# Shaping a minibinder for dihydroorotate dehydrogenase

Our target is a bacterial dihydroorotate dehydrogenase, an enzyme of pyrimidine biosynthesis. The site we are looking at is a patchwork of loops, helices and short strands.

Target sequence: MTDQQVDLSIDLMGLHLKNPVMTASGTCGSGVELLPYMDVSSLGAIVGKGTTLNNKKGNPPGRLMQTSGGLLNCIGLQNQGVDYFLANILPEVGKLDTHFFANISGNTVEEYGILAEKLDVEGISGLEVNISCPNVKSGGLAFGTIPEDARAVTEEVKKHTSKKVLVKLSPNVTDITAIAQAVEDGGADGISLINTLLGMAIDSETMKASLSNTFGGLSGPAVKPVGLRMVYQVYQKVSIPIVGLGGIMNAKDAIEYMLAGATAIQLGTANLVNPAVGLEVIDGIERYMKQKNIKDIKSLVGKAHR

Starting binder, 77 residues: DEEYRRLAREEARRIFRENGIDPSLLEDFLRDVESLFAFARQVLGEPEEAAARRLPEFTRVLARVAFINGGLSSASV

The two are predicted to dock like this:
């Protein structure tokens, strides 16, 4: 161990991470796609793309649109299903010396339980539970908009796995803290937030929606203030750790999320702009700590509340 | 510039051929590359000429995520 006097390591849900920097689901595939650009094993963890019980096609191209300070996407949950993931993707991800979280999505509580059970295997450190999916039992409202539905999914996943359960919250709700408390009550080991803001773009020349789907998810720098506010509020209401995401483009943004209450952070859209951004964020956090004479990164967590 | 856009298109065609991707999707895919490029210019603050050098790379990144091993996922981008 080199004697550089700063410790970037964290404990997240009982897992030891080398540093707080993770990928977000959706922009890096399984993580192996970043290998041409950086040493992926240097990351604190990887979150894989969303995995469903059966294969899903996703939406057709015409899925990205630049906005002021952001990027809209309507990619859909394109994936080949959990059995394909286990047979073909996990063996390759297992070669990386870092934690891997499988991101899971379903349309019924029962589907989440089946996914949790199938993914209770070696090579997976945890499950990130996507609750932005429509619940067929609630008329298609997303699980993450109704506290009881969010709790039920969390309970089902926790019941069927020995892995850590990280529940990803949607910002498209009236009271994010009600949802956060519901998933904590359901047994979540941690919370990640925010998923994308629901939005759209309209092209005045064609007089039509710009995306191939009508609505999409907004990410990028413009959403950071919303994500910071929501992390700040959730930190005050739950005792489980928080993983912050939404508009993190650099080390400064990552540090802001940690100060707001995040133990770890995820990089999503930033990876599309700069596929080596993960290493740059790690290095930038280290420089910040040295300049501020901060020895242990854990001291940053929630510091803006004090 | 036009040269980097030509290179991006050729790179996308190569990736589509190598992975058996329906060539009718090419033009819509390249529009997604342009959206990413516009976003990248905005956040990097670079003039178009300097930023255009990134187009072949954006094409490779987006194609790897979009089409290789099952493509892009929603909600977390």
């Amino acid at each position: 161990m080199t004697d550089q006097q700063v410790d970037l390591s964290i404990d997240l849900m009982g897992l030891h991470l080398k540093n707080p920097v993770m990928t977000a689901s959706g922009t890096c595939g399984s993580g192996v796609e970043l290998l041409p650009y950086m040493d992926v094993s240097s990351l604190g963890a990887i979150v894989g793309k969303g995995t469903t019980l059966n294969n899903k096609k996703g939406n057709p191209p015409g899925r990205l649109m630049q906005t002021s300070g952001g990027l809209l996407n309507c990619i859909g949950l394109q994936n080949q299903g959990v059995d394909y993931f286990l047979a073909n993707i996990l063996p390759e991800v297992g070669k990386l010396d870092t934690h891997f979280f499988a991101n899971i999505s379903g349309n019924t509580v029962e589907e989440y339980g089946i996914l949790a059970e199938k993914l209770d295997v070696e090579g997976i450190s945890g499950l990130e539970v996507n609750i932005s999916c429509p619940n067929v039992k609630s008329g298609g409202l997303a699980f993450g908009t109704i506290p009881e539905d969010a709790r039920a999914v969390t309970e089902e996943v926790k019941k069927h796995t020995s892995k850590k359960v990280l529940v990803k919250l949607s910002p498209n709700v009236t009271d994010i803290t009600a949802i956060a408390q519901a998933v904590e009550d359901g047994g979540a080991d941690g919370i990640s937030l925010i998923n994308t803001l629901l939005g759209m773009a309209i092209d005045s020349e064609t007089m039509k929606a710009s995306l191939s789907n009508t609505f999409g998810g907004l990410s990028g720098p413009a959403v950071k203030p919303v994500g910071l506010r929501m992390v700040y509020q959730v930190y005050q209401k739950v005792s489980i750790p928080i993983v912050g995401l939404g508009g993190i483009m650099n080390a400064k943004d990552a540090i802001e999320y940690m100060l707001a209450g995040a133990t770890a952070i995820q990089l999503g859209t930033a990876n599309l702009v700069n596929p080596a951004v993960g290493l740059e964020v790690i290095d930038g956090i280290e420089r910040y700590m040295k300049q501020k004479n901060i020895k242990d990164i854990k001291s940053l967590v929630g510091k803006a509340h004090r | 510039d036009e040269e980097y856009r030509r290179l991006a298109r050729e790179e996308a065609r190569r990736i589509f051929r190598e992975n058996g991707i329906d060539p009718s999707l090419l033009e819509d895919f390249l529009r997604d590359v342009e959206s990413l490029f516009a976003f990248a210019r905005q956040v990097l603050g670079e003039p178009e000429e300097a930023a255009a050098r990134r187009l072949p790379e954006f094409t490779r990144v987006l194609a790897r995520v979009a089409f290789i091993n099952g493509g892009l996922s929603s909600a977390s981008v």

None of these binders has been made or assayed, so every structure and outcome is a prediction.

At the start, the binder's helix 2 runs along target P61 to G70, helix 3 faces target T27, Y37 and L272, and a loop forms the tail. Substitutions always refer to the binder.

## Helix 2 and its neighbours

We begin with F29→Y and F39→L in helix 2, plus E57→P in helix 3. Predicted affinity falls sharply. The original F39 nestles among target L71, P221, T269 and V273, and E57 hydrogen-bonds to target Y37. The variant cannot be placed reliably, so we can only suspect lost packing or a helix disturbed by proline.

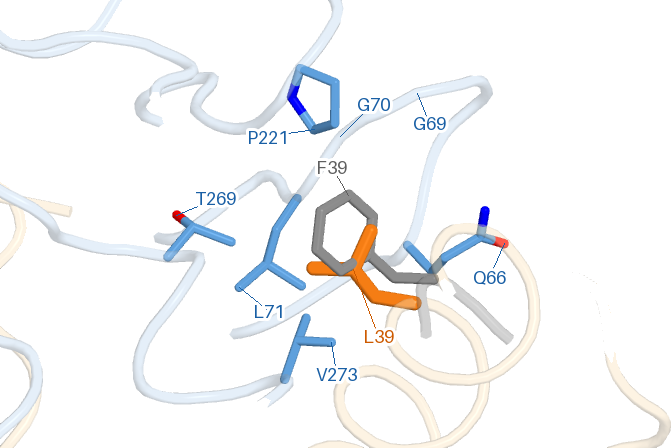
F39→L near target L71, P221 and V273, with the old side chain gray, the new one orange and target residues blue. The close-ups each come from a single predicted structure, whose polar contacts are dashed; the text goes by what most predictions agree on, which may be fewer bonds.

Now take D32→I in helix 2, V65→E in helix 3 and L72→Y in the tail. The combination is predicted to be strongly deleterious. Isoleucine still touches target L64 but loses aspartate's hydrogen bonds to the backbone of target G62, R63 and L64. E65 and Y72 trade packing for hydrogen bonds to target G29 and Q78, respectively, apparently without compensating.

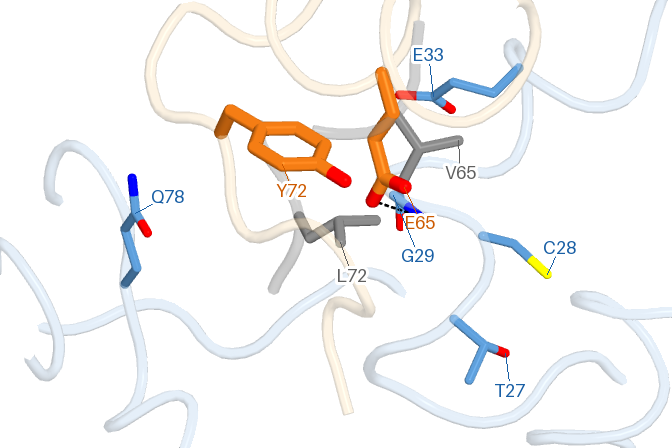
L72→Y and V65→E near target T27, G29 and Q78, with the old binder laid onto the new pose.

A variant with F29→L, D32→A and, in helix 3, R64→V comes out behind in the prediction. Alanine also forfeits those backbone bonds, V64 rests against target E33 instead of bonding to target Y37, and L29 finds no lasting partner. The binder shifts as well.

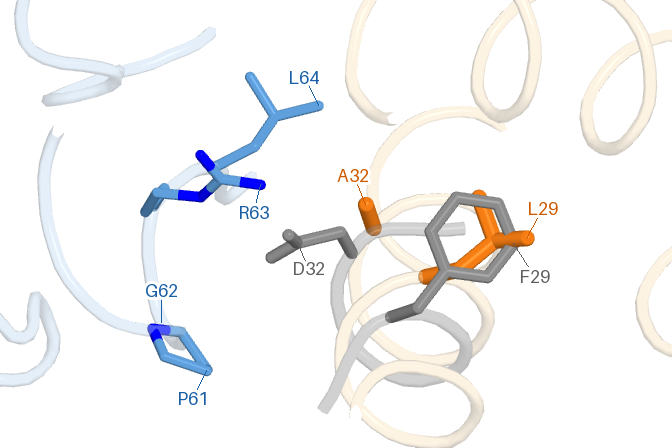
D32→A and F29→L beside target P61 to L64.

Next are L25→F and F39→V in helix 2, with G71→V in the tail. They are expected to reduce affinity greatly. Of the ring's many partners, V39 keeps only target Q66, suggesting it is too small for that pocket. F25 leaves target P61, V71 merely grazes target R63, and D32 loses backbone bonds as the binder moves.

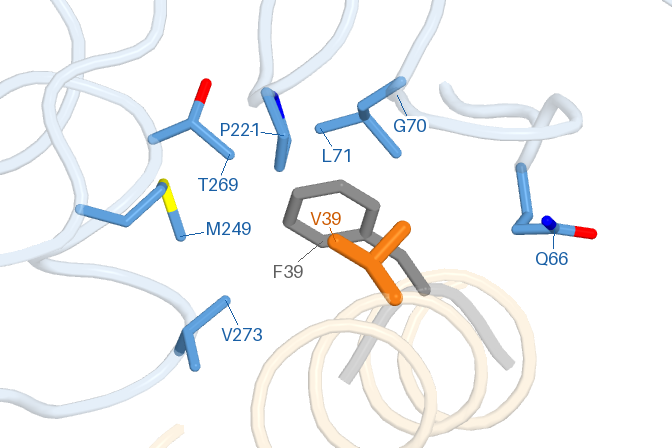
F39→V among target Q66, L71, P221 and V273.

With D32→P and Q42→S in helix 2 and F58→S in helix 3, predicted affinity drops steeply. Originally, D32 and Q42 both bond to the target's backbone, and F58 leans on target V273. No dependable arrangement emerges afterward; helix strain and lost hydrophobic bulk are both plausible causes.

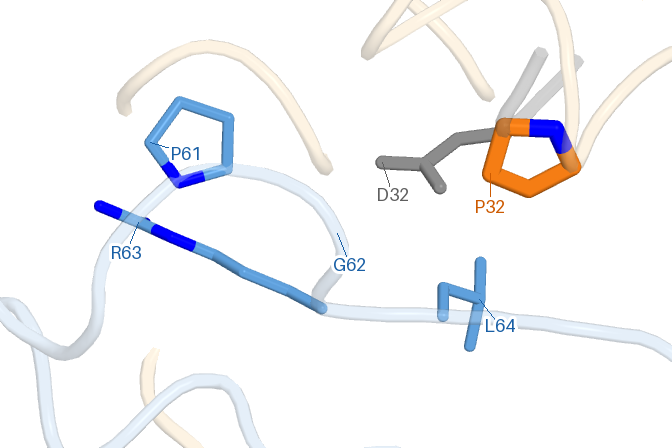
D32→P beside target G62, R63 and L64.

V43→Q in helix 2, R64→K and the tail's A75→K are together predicted to be deleterious. Glutamine stays against target P221 and M249 but loses target V273, and its polar tip may suit this greasy patch poorly. K64 drops the bond to target Y37, while K75 makes no persistent contact.

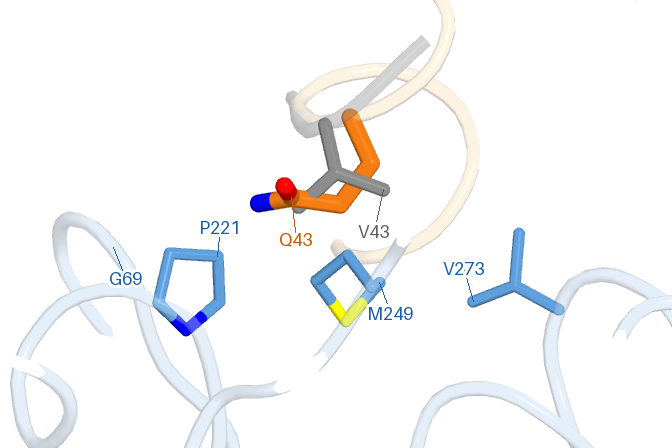
V43→Q near target P221, M249 and V273.

## The tail and the edges of the site

Consider F58→W with N69→D and G70→L in the tail. This variant is predicted to be neutral. W58 hydrogen-bonds to the backbone of target V273. The tail's backbone bonds to target K49 give way to a salt bridge from D69, while L70 meets target Q78. In the shifted pose, these trades seem to cancel.

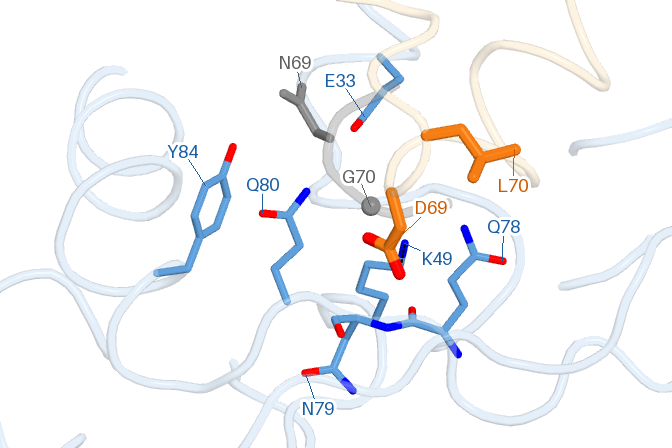
N69→D and G70→L near target K49 and Q78.

L25→V, G70→E and, at the tail's tip, V77→L leave predicted affinity about level. V25 keeps target P61, E70 swaps a backbone bond to target K49 for contact with target Q78, and the longer L77 settles against target T27 and N73.

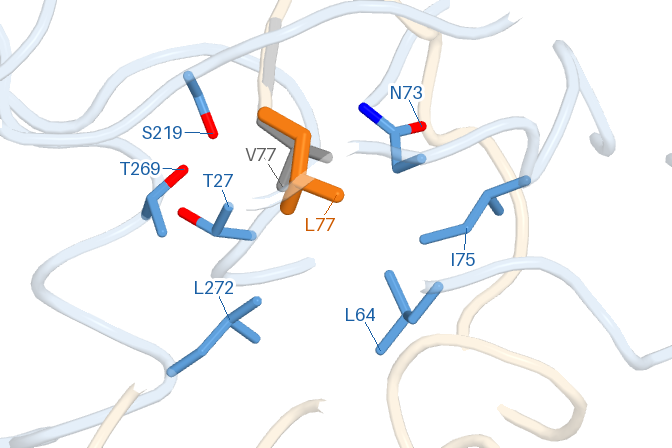
V77→L near target T27 and N73.

Combine L25→V with D32→G and the tail's S73→Y, and predicted affinity falls. Glycine only brushes target L64, Y73 only brushes target I75, and V25 loses target P61 as the binder shifts. Every replacement of D32 has accompanied a decline, suggesting that aspartate matters, though none was made alone.

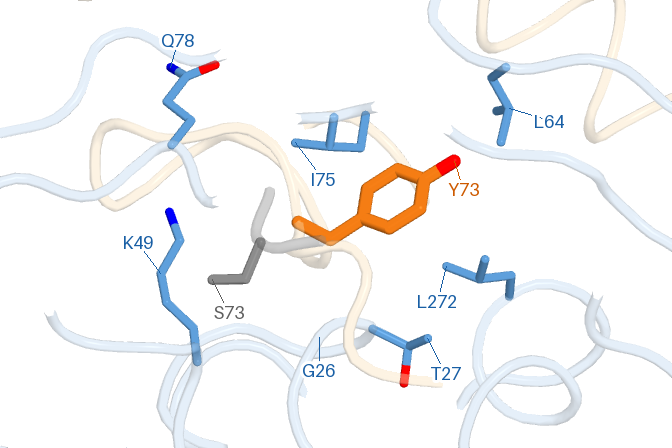
S73→Y near target G26 and I75.

L25→M, with S76→N and V77→L in the tail, comes out about even in the prediction. M25 loses target P61, N76 moves from target S25 to K168 and L245, and L77 lies against target L71, N73 and L272. D32 loses some backbone bonds but forms a salt bridge with target R63, which may cushion the loss.

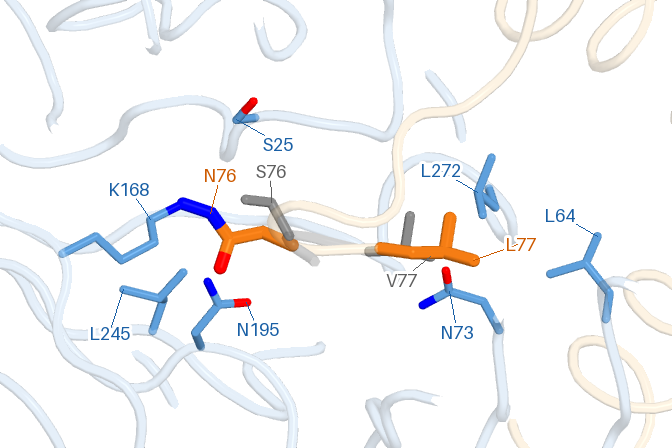
V77→L and S76→N near target N73, K168, L245 and L272.

## Helix 3 and the facing loops

Still working from the starting design, we have D28→G in helix 2, with V61→Y and A66→Y in helix 3. Predicted affinity rises. Where valine touched target L272, Y61 also reaches target L34, Y37 and P275 and hydrogen-bonds to the backbone of target T27. Alanine made little contact, whereas Y66 lies against target P61 and R63, its backbone bonding to target Q78. G28 exchanges contact with target P61 for a backbone-to-backbone bond with target G62.

The rings plausibly fill unused space, although the pose shifts and we cannot divide the credit. All three substitutions carry forward in the best design so far.

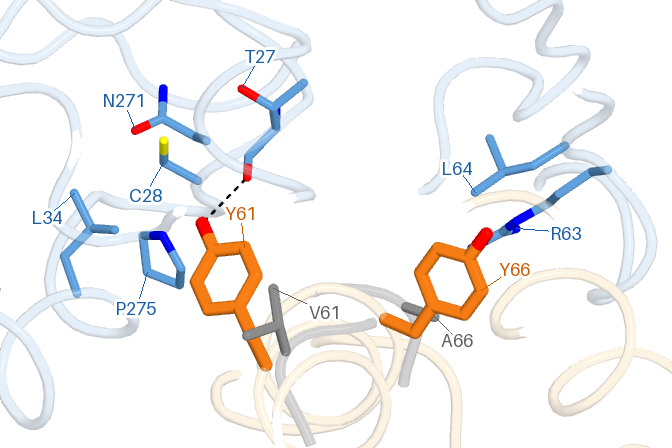
V61→Y and A66→Y among target T27, L34, R63 and P275.

On that background, V65→L, Y66→V and G70→I are expected to reduce affinity substantially. V66 keeps the backbone bond to target Q78 but loses the ring's packing against target P61 and R63, a likely cost. L65 extends to target E33, I70 meets target I89, and G28's backbone bond disappears.

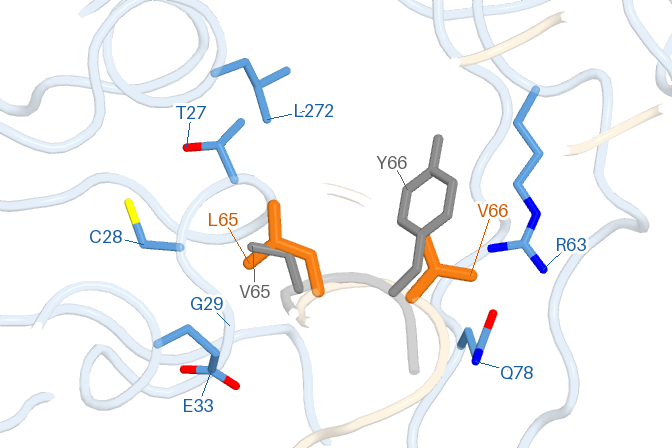
V65→L and Y66→V near target T27, E33, R63 and Q78.

S35→I in helix 2, with V65→W and G71→L, comes out far behind the best design so far in the prediction. Isoleucine adds contact with target Q66 but lacks serine's hydroxyl for bonding to the backbone of target L64. W65 spreads beyond target T27 and C28 to E33 and L34, perhaps crowding them. L71 scarcely reaches target Q78.

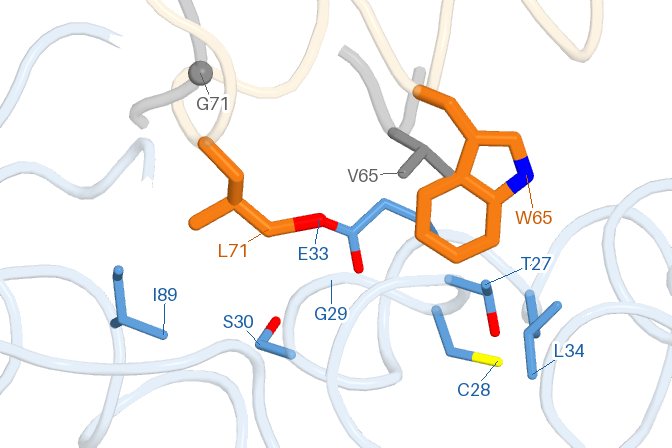
V65→W and G71→L near target T27, C28, E33 and L34.

## Both helices and the base of the tail

Now take L36→I in helix 2, F58→Y and N69→E. Together they are expected to enhance affinity. I36 retains target L64, L272 and V273, and Y58 retains target V273. The clearest change is at binder position 69: asparagine had only glancing contacts in this pose, whereas glutamate forms a salt bridge with target K49 and rests on target I89. That charge pairing may help, although the earlier D69 variant also made it and was neutral. Glutamate's reach, the changed background or the accompanying substitutions could account for the difference. All three are kept.

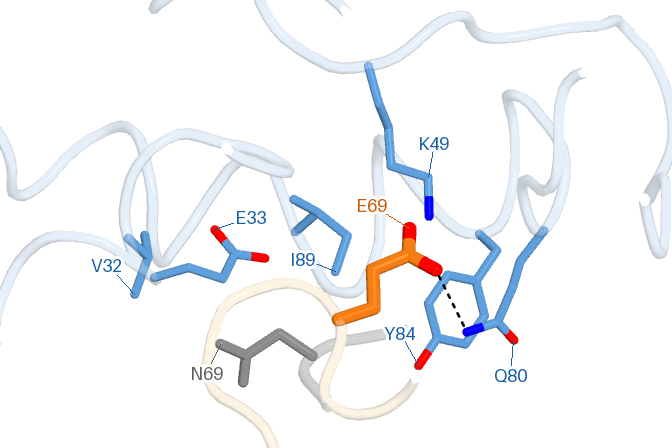
N69→E near target K49 and I89.

Added to this new best design so far, A38→R in helix 2, L62→Q in helix 3 and I68→S in the tail are predicted to be deleterious. R38 touches target Q66 as alanine did, Q62 remains marginal at target L272, and S68 gains a hydrogen bond to target E33 while G70 loses one. These contacts do not clearly explain the decline.

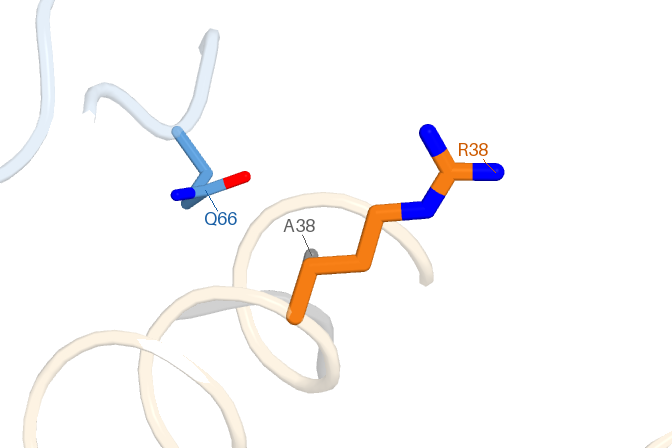
A38→R beside target Q66.

## The interface as a whole

The best design overall carries D28→G, L36→I, F58→Y, V61→Y, A66→Y and N69→E, and comes out far ahead of the start in the prediction.

Its sequence: DEEYRRLAREEARRIFRENGIDPSLLEGFLRDVESIFAFARQVLGEPEEAAARRLPEYTRYLARVYFIEGGLSSASV

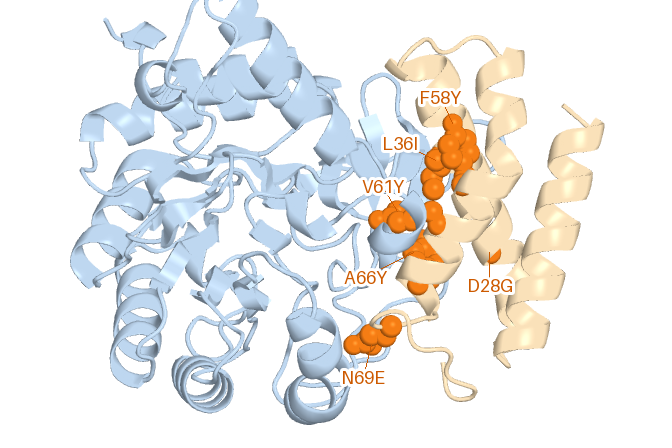
The final complex, with the target pale blue, the binder pale orange and side chains that differ from the start as orange spheres.

So what does this target want? Because substitutions came in groups, our preferences for single positions are inferences. On binder helix 2, the predictions favor aspartate at 32 and serine at 35 to bond with the backbone of target G62 to L64. They favor phenylalanine at 39, flanked by hydrophobic residues at 36, 43 and 44, for the patch around target P221 and V273.

On helix 3, they favor tyrosines at 61 and 66, alongside glycine at 28 in helix 2, with an aromatic ring at 58 and a compact valine at 65. In the tail, they favor glutamate at 69, facing target K49.

The changes to avoid, on these predictions, are prolines within the helices, loss of the hydrogen-bonding side chains at 32 and 35, smaller residues in place of F39 or Y66, and bulk or charge at 65.